# Fitting a helical minibinder to a DUF4351 domain

The binder covers a mostly helical surface of a DUF4351 domain-containing protein from a Myxococcales bacterium, where a patch of hydrophobic side chains lies among charged ones. The binder has 85 residues and meets this surface with its first two helices.

Target: MDSSTYRAMREEGRKEGREAGRKEELSKACRMLVKAKLGHLPPEAAAFESTLDIDTLSGVFDRLLEAPDPKAARSILRSLER

Starting binder: MNESEPEEKKYLKKLEPVIKLLKKLLEKIDDSPDPESVIELVQILVKVIKRRVKESGVESEDVKKLVKEMEELKDEVIERIREKQ

Predicted structure:
Amino acid sequence: MDSSTYRAMREEGRKEGREAGRKEELSKACRMLVKAKLGHLPPEAAAFESTLDIDTLSGVFDRLLEAPDPKAARSILRSLER
Amino acid sequence: MNESEPEEKKYLKKLEPVIKLLKKLLEKIDDSPDPESVIELVQILVKVIKRRVKESGVESEDVKKLVKEMEELKDEVIERIREKQ
Repeated sequence: MDSSTYRAMREEGRKEGREAGRKEELSKACRMLVKAKLGHLPPEAAAFESTLDIDTLSGVFDRLLEAPDPKAARSILRSLER
Repeated sequence: MNESEPEEKKYLKKLEPVIKLLKKLLEKIDDSPDPESVIELVQILVKVIKRRVKESGVESEDVKKLVKEMEELKDEVIERIREKQ
């Protein structure tokens, strides 16, 4: 195996690990925010991790932070089902 | 200078809700039914926001002050929970 192929494989592994870690981090943050805003974690929030990309999760995180009450938080969750 | 100004405003607006949330958690911390969940929440919120600010390259002193306030509020929440035992 030549060194450039080895480096490419290592860099791809590191990039995949960072992206997965960021997605898991954002997913956990969204779950914890939903739990804080609603008092519980509905099943649809648990599904976010598997169906949303990191950019969409980042937007959801921002909207949840700004949600002033449980109704706003539920509205955000409903918008993701569409 | 367009490149710094829009990102500075963006992060000032994003940090305000986080600081409000941390202060609210601190106010209600004695009534929290699940203090371990509060620790996890404040830790993950601060971690996510700090990473975004770092990656944005924003060097605003106002943003840095808010990030520092956010970190101090997180530490205070955790300290208050530890004191309750």

All structures and outcomes here come from a prediction model, with nothing measured in an assay. Each trial makes two swaps in the template, the best binder so far, and is judged against it.

## Target L65 and the middle of the site

Trial 1 makes P17→L/L21→H in binder helix 1, where P17 rests on target L65 and L21 grazes target L33 and L65. The pair is predicted to be neutral. L17 reaches target L65 and E66, and H21 hydrogen-bonds to the L65 backbone, but these additions bring no evident gain.

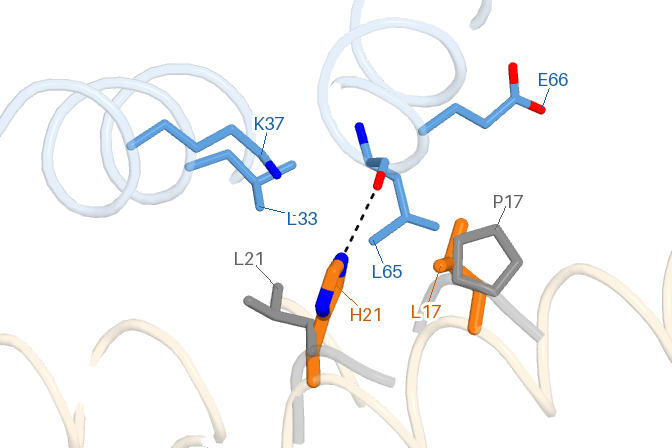
P17→L/L21→H near target L33, K37, L65 and E66, with old side chains gray, new ones orange and target residues blue. In every panel, a dashed line is a polar contact in that particular model; the text follows the consensus of the predictions, so the two can differ.

Trial 2 tests L21→V/I44→S. Binder L21 sits at the margin, while I44, in helix 2, lies against target E25 and A29. Predicted affinity is higher, and this design becomes the template. V21 only brushes target L65, and S44 keeps the A29 contact. Binder E40 gains target M32, while binder K47 loses its salt bridge to target E25. Smaller side chains may let the helices settle together, though neither swap can be credited alone.

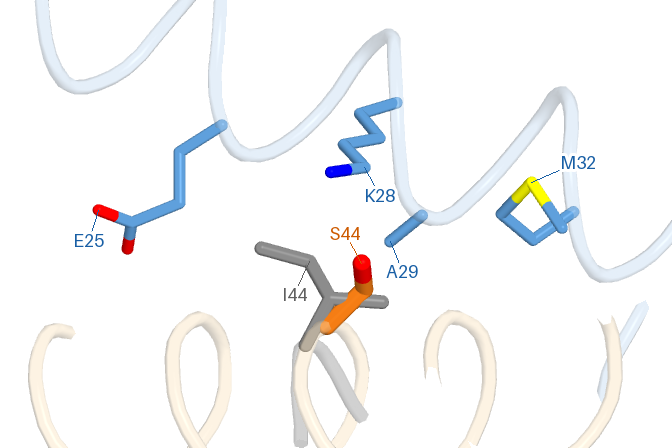
I44→S beside target E25, K28, A29 and M32.

## Target F61, E25 and their neighbors

Trial 3 introduces L45→V/R51→H. Binder L45 contacts target L33 and F61; R51 lies along target R22 and E25, forming a salt bridge with the latter. Predicted affinity is about the same, so the template stays. V45 keeps both hydrophobic partners and H51 hydrogen-bonds to target E25, which probably preserves enough of each role.

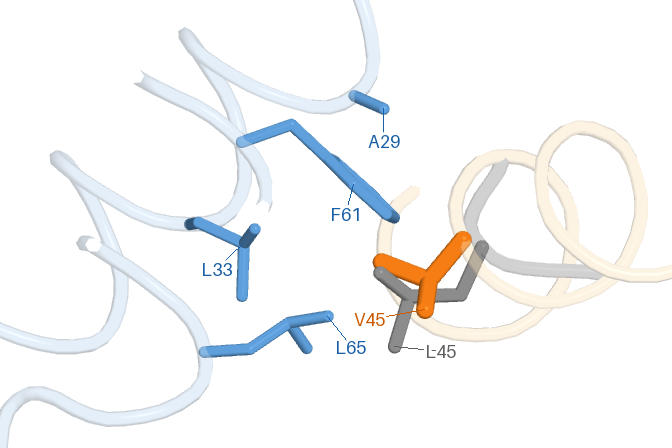
L45→V with target A29, L33, F61 and L65.

Trial 4, E40→Q/L45→V, shortens the same leucine and removes the charge from binder E40, which leans on target M32. The expected effect is again neutral. Q40 retains M32 and hydrogen-bonds to target K28, while V45 still reaches target L33 and F61. Valine appears to be an adequate substitute at 45.

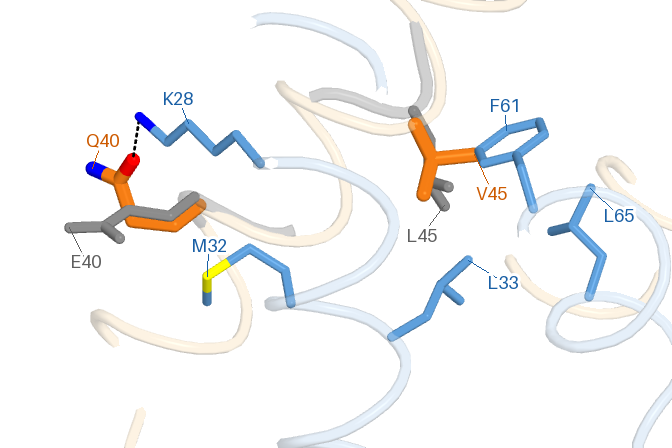
E40→Q/L45→V with target K28, M32, L33, F61 and L65.

In trial 5, I49→P/R51→E replaces the binder's contacts with target F61 at 49 and with target R22 and E25 at 51. The result is expected to be a weaker binder. P49 still touches F61, but binder R52 no longer does, and E51 has no stable partner. Proline may distort helix 2, and glutamate may be repelled by target E25; either could account for the loss.

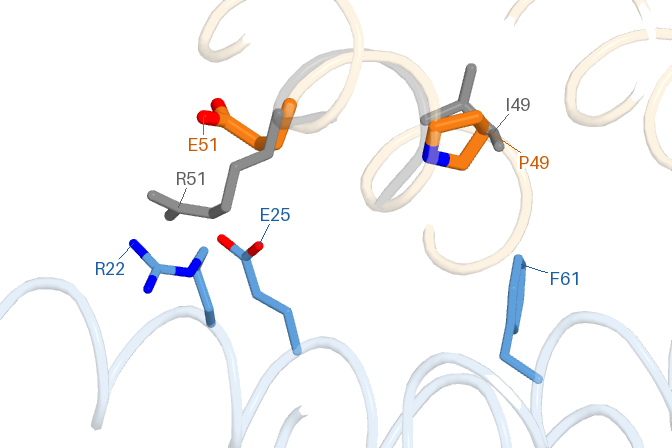
I49→P/R51→E near target R22, E25 and F61.

Trial 6 combines S44→P/E55→D. Binder S44 touches target A29, and E55 forms a salt bridge with target R22. Predicted affinity is essentially unchanged. P44 meets target E25 and K28, D55 loses R22, and several helix 1 contacts rearrange. The salt bridge from 55 seems dispensable here, and position 44 accommodates even a proline.

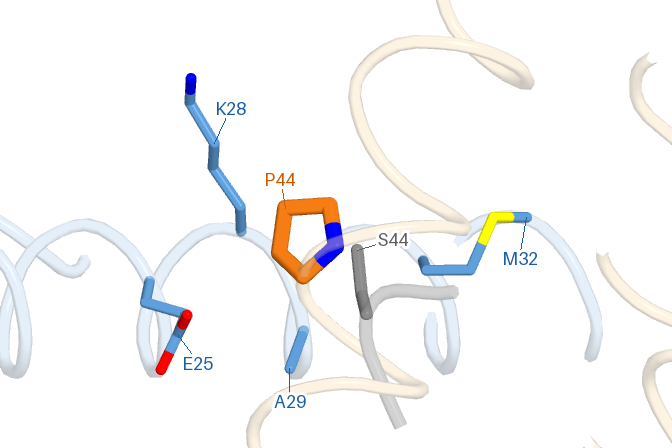
S44→P beside target E25, K28, A29 and M32.

Trial 7 applies S44→T/R51→H, changing the serine on target A29 and the arginine paired with target E25. By the model, this design is less likely to bind. T44 touches target K28 and A29, while H51 scarcely reaches E25. Since H51 was tolerated in trial 3, suspicion falls on threonine, which branches at its β-carbon like the original isoleucine and may hold the helices apart. The histidine's different partner swap leaves this uncertain.

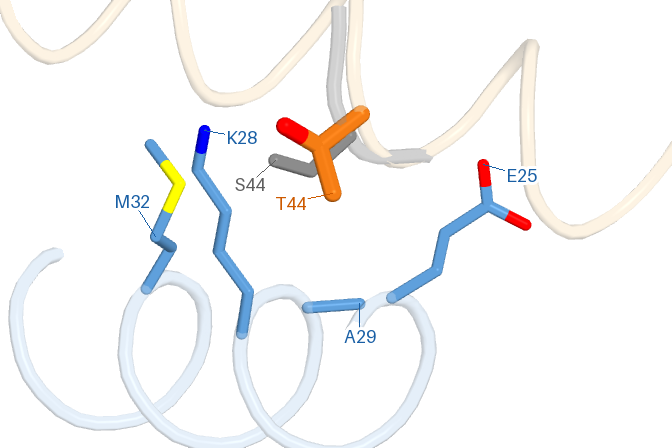
S44→T beside target E25, K28, A29 and M32.

## From target M32 to D62

Trial 8 makes L41→Y/V48→L. Binder L41 nestles against target M32 and L33, and V48 against target E25, L26 and F61. Predicted affinity is much lower. L48 keeps its partners, but Y41 leaves L33 for target K28, and the salt bridge from binder D34 to target K35 disappears. Extra bulk at either position may spoil a close fit.

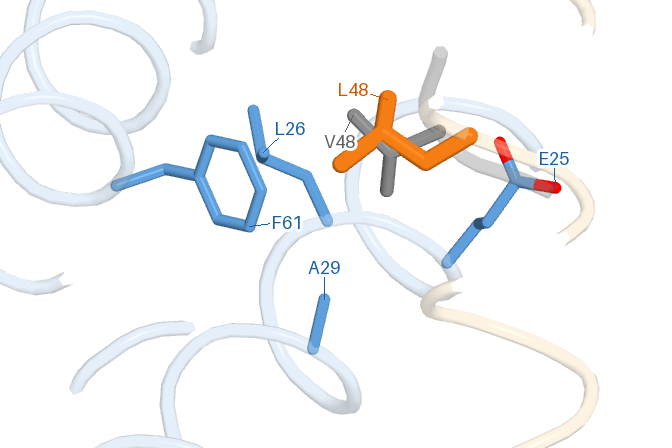
V48→L with target E25, L26, A29 and F61.

Trial 9, L41→F/E55→D, alters the leucine on target M32 and L33 and the glutamate paired with target R22. It is predicted to be strongly deleterious. F41 keeps both partners and adds target A36, but binder L45 loses target L33, and D55 hardly reaches R22. Because D55 was tolerated in trial 6, the ring is the likelier cause: hydrophobicity alone does not seem sufficient at 41.

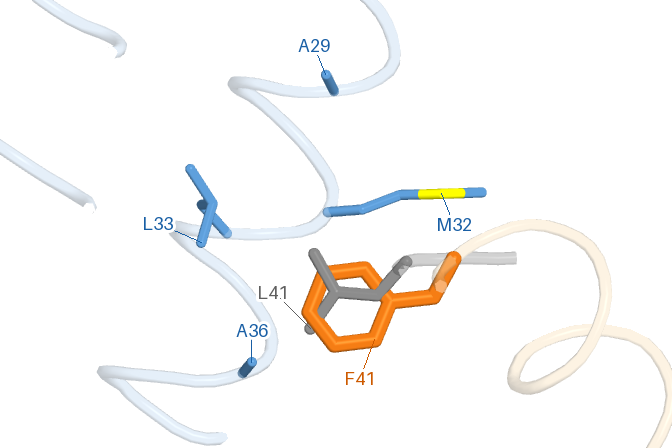
L41→F with target A29, M32, L33 and A36.

Trial 10 tests E40→N/R52→M. Binder E40 touches target M32. R52 hydrogen-bonds to the side chain and backbone of target S58, lies on F61 and forms a salt bridge with D62. A far weaker binder is expected. N40 has no lasting contact, and M52 merely skims target L26 and S58. Methionine has length but lacks the charged, hydrogen-bonding tip that probably anchors this position.

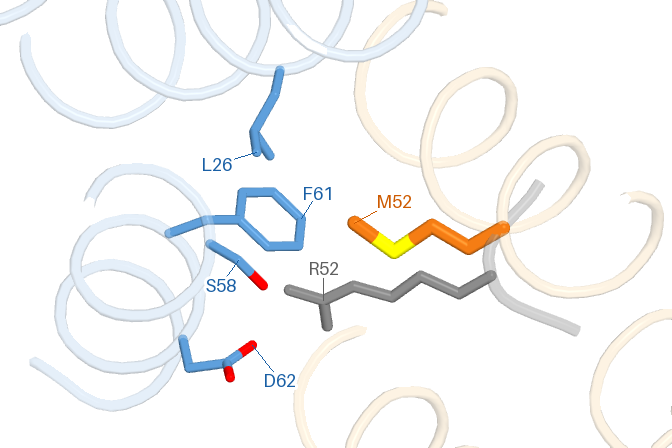
R52→M near target L26, S58, F61 and D62.

Trial 11 uses E40→I/R52→M, again changing the binder's contacts with target M32 and with S58, F61 and D62. Predicted affinity again falls steeply. I40 touches target K28, and M52 does rest on target F61, but without the polar bonds. The shared methionine is the likelier culprit, although position 40 changes both times.

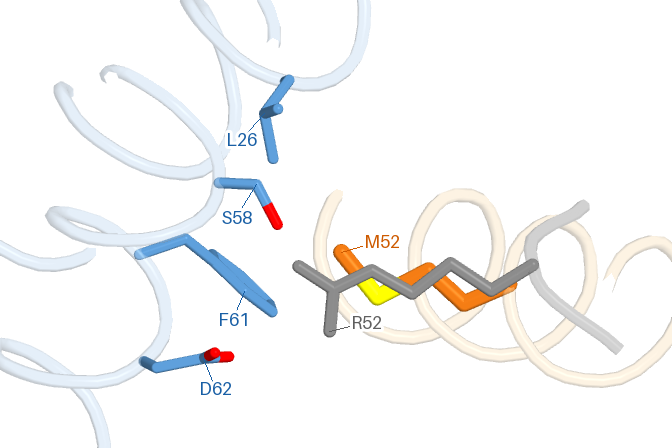
R52→M with target L26, S58, F61 and D62.

Trial 12 introduces L41→K/R51→Q, replacing the leucine on target M32 and L33 and the arginine bridging to target E25. The model makes binding much less likely. The binder shifts, K41 meets target R31 and M32, and Q51 barely reaches target R22. Lysine is plausibly a poor match for a hydrophobic spot bordered by positive charges, and the lost salt bridge may add to the cost.

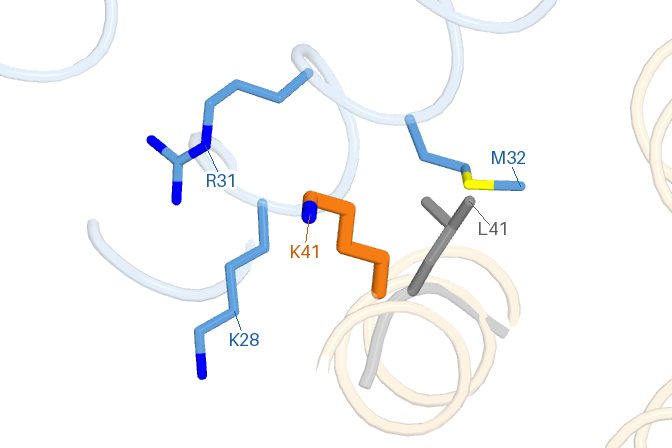
L41→K near target K28, R31 and M32, with the old binder laid onto the new pose.

Trial 13 makes V48→T/E55→D. Binder V48 spans target E25, L26 and F61, while E55 pairs with target R22. The swaps are predicted to be highly deleterious. T48 retains only F61, and D55 just grazes R22. Given the earlier tolerance of D55, threonine is the main suspect. It has valine's shape, but puts a hydroxyl where a methyl group suits the hydrophobic patch.

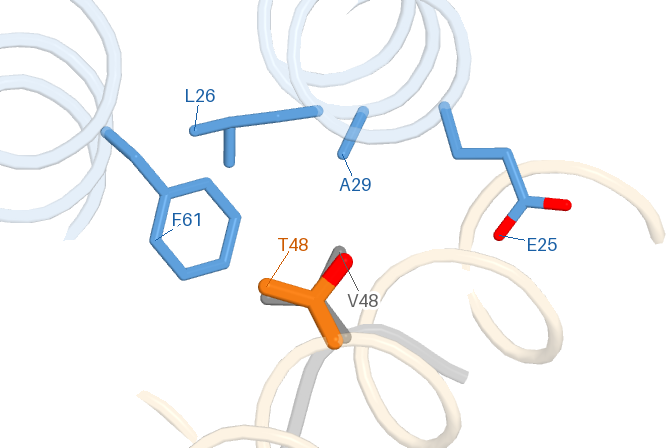
V48→T with target E25, L26, A29 and F61.

In trial 14, Q43→E/R52→K changes a binder glutamine with no regular target contact and the arginine that holds target S58, F61 and D62. Predicted affinity is comparable to the template's. E43 remains unengaged. Although the pose shifts, K52 keeps an S58 hydrogen bond, the F61 contact and the D62 salt bridge, suggesting that either long, positive side chain can serve.

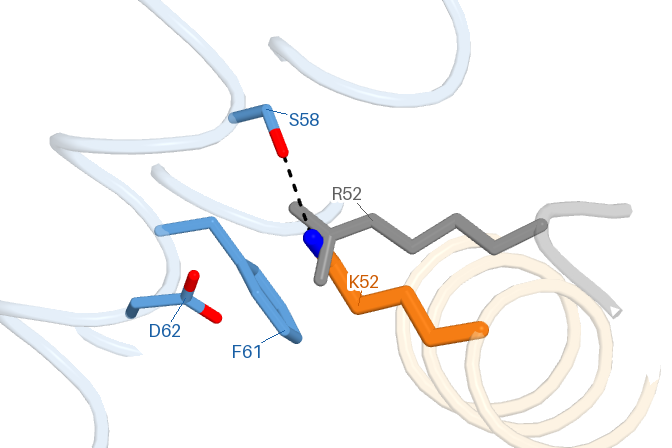
R52→K with target S58, F61 and D62.

Trial 15 applies S37→A/R52→D. Binder S37 lightly touches target M32 and K35, and R52 engages target S58, F61 and D62. This design is expected to bind far more weakly. The binder moves, A37 meets target K35 and A36, and D52 has no steady partner. Binder K14 also loses its salt bridge to target D62. A short, negative side chain probably cannot replace arginine beside that aspartate.

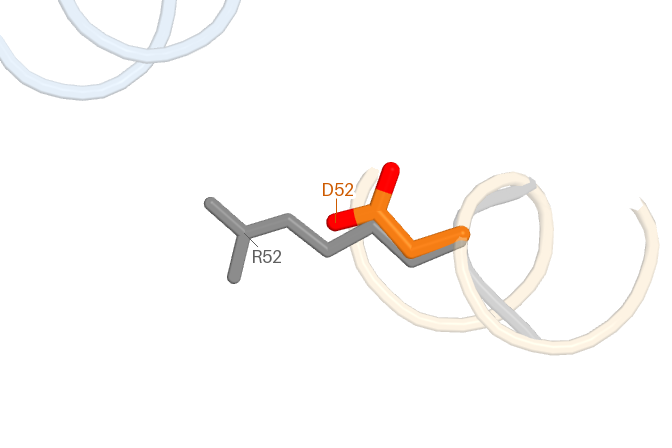
R52→D, with the old binder laid onto the new pose and no target residue near enough to draw.

## Binder helix 1 and the flank of helix 2

Trial 16 tests V18→W/K47→Y, where binder V18 contacts target L65 and K47 lies along target E25. Predicted affinity drops sharply. Y47 keeps E25, and W18 touches both target L65 and F61. However, binder L45 loses target L33, I49 loses F61, and K14 loses its bridge to D62. The large tryptophan may wedge helix 2 away, though the tyrosine could also contribute.

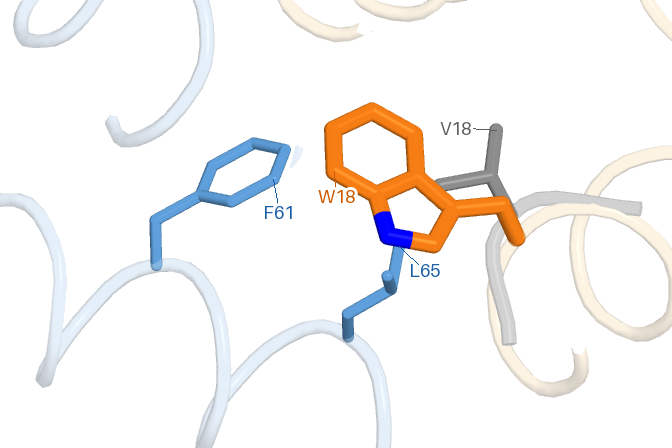
V18→W with target F61 and L65.

Trial 17 makes P17→N/L25→E in helix 1. In the template, binder P17 touches target E66, and binder L25 has no consistent target contact. The result is expected to be a stronger binder and becomes the template. N17 rests on target L65, the binder's new E25 brushes target A36, and binder R52 loses its bond to the target S58 backbone. These contacts do not explain the gain. Proline removal alone seems insufficient, since trial 1 removed it without predicted benefit.

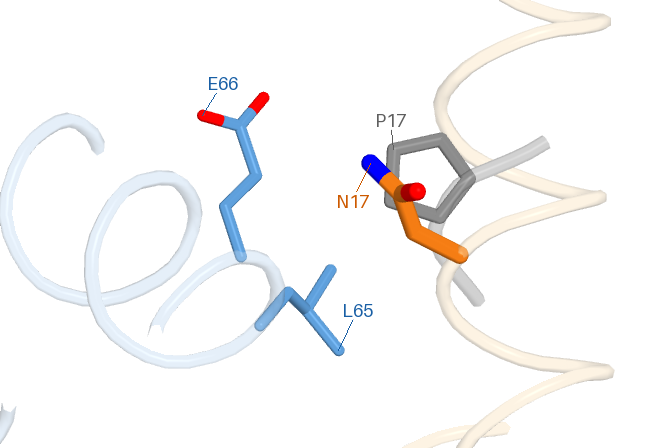
P17→N beside target L65 and E66.

Trial 18, E25→K/K47→R, reverses the charge of binder E25, which grazes target A36, and replaces binder K47, which lies against target E25. Predicted affinity is lower, and the template is kept. Binder K25 still grazes A36, and R47 gains a salt bridge to target E25, but binder L41 loses target L33 and R51 no longer packs against that glutamate. The arginines may compete, or negative charge at binder position 25 may better suit nearby target K35.

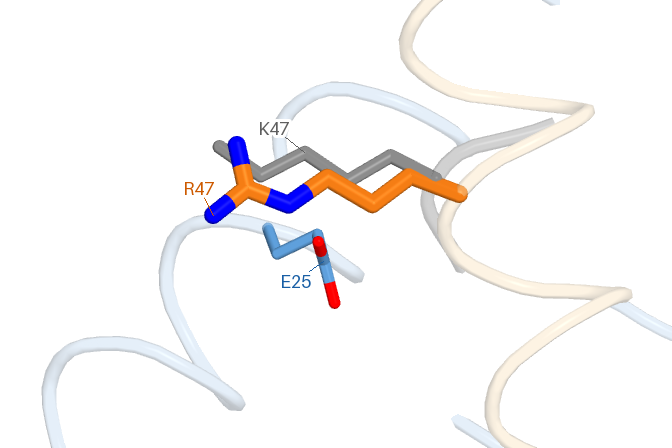
K47→R beside target E25.

## The whole interface

The best design comes from trial 17. It carries P17→N/L21→V/L25→E/I44→S, and its predicted affinity is higher than the starting binder's, with a confidently modelled interface.

Final binder: MNESEPEEKKYLKKLENVIKVLKKELEKIDDSPDPESVIELVQSLVKVIKRRVKESGVESEDVKKLVKEMEELKDEVIERIREKQ

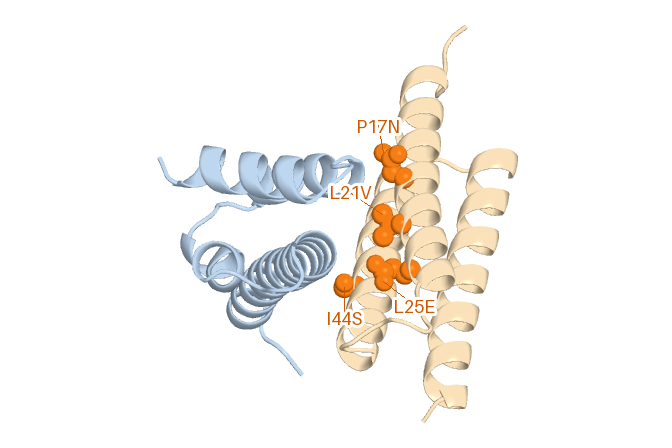
The final complex, with the target pale blue, the binder pale orange and the side chains changed from the start as orange spheres.

The predictions favor a core of modest aliphatic side chains on binder helix 2: leucine at 41 against target M32 and L33, leucine or valine at 45 against L33 and F61, and valine at 48 against L26 and F61. Binder I49 and V18 extend this core over target F61 and L65. Beside it, position 52 calls for arginine or lysine to engage target S58, F61 and D62.

At the rim, the model favors keeping binder R51 by target E25 and serine at 44 over target A29, along with N17, V21 and E25 in binder helix 1, although these swaps were only tested in pairs. The salt bridge from binder E55 appears optional. Changes to avoid, as judged from paired swaps, are rings or charge at 41, polarity or extra bulk at 48, tryptophan at 18, proline at 49 and loss of positive charge at 52.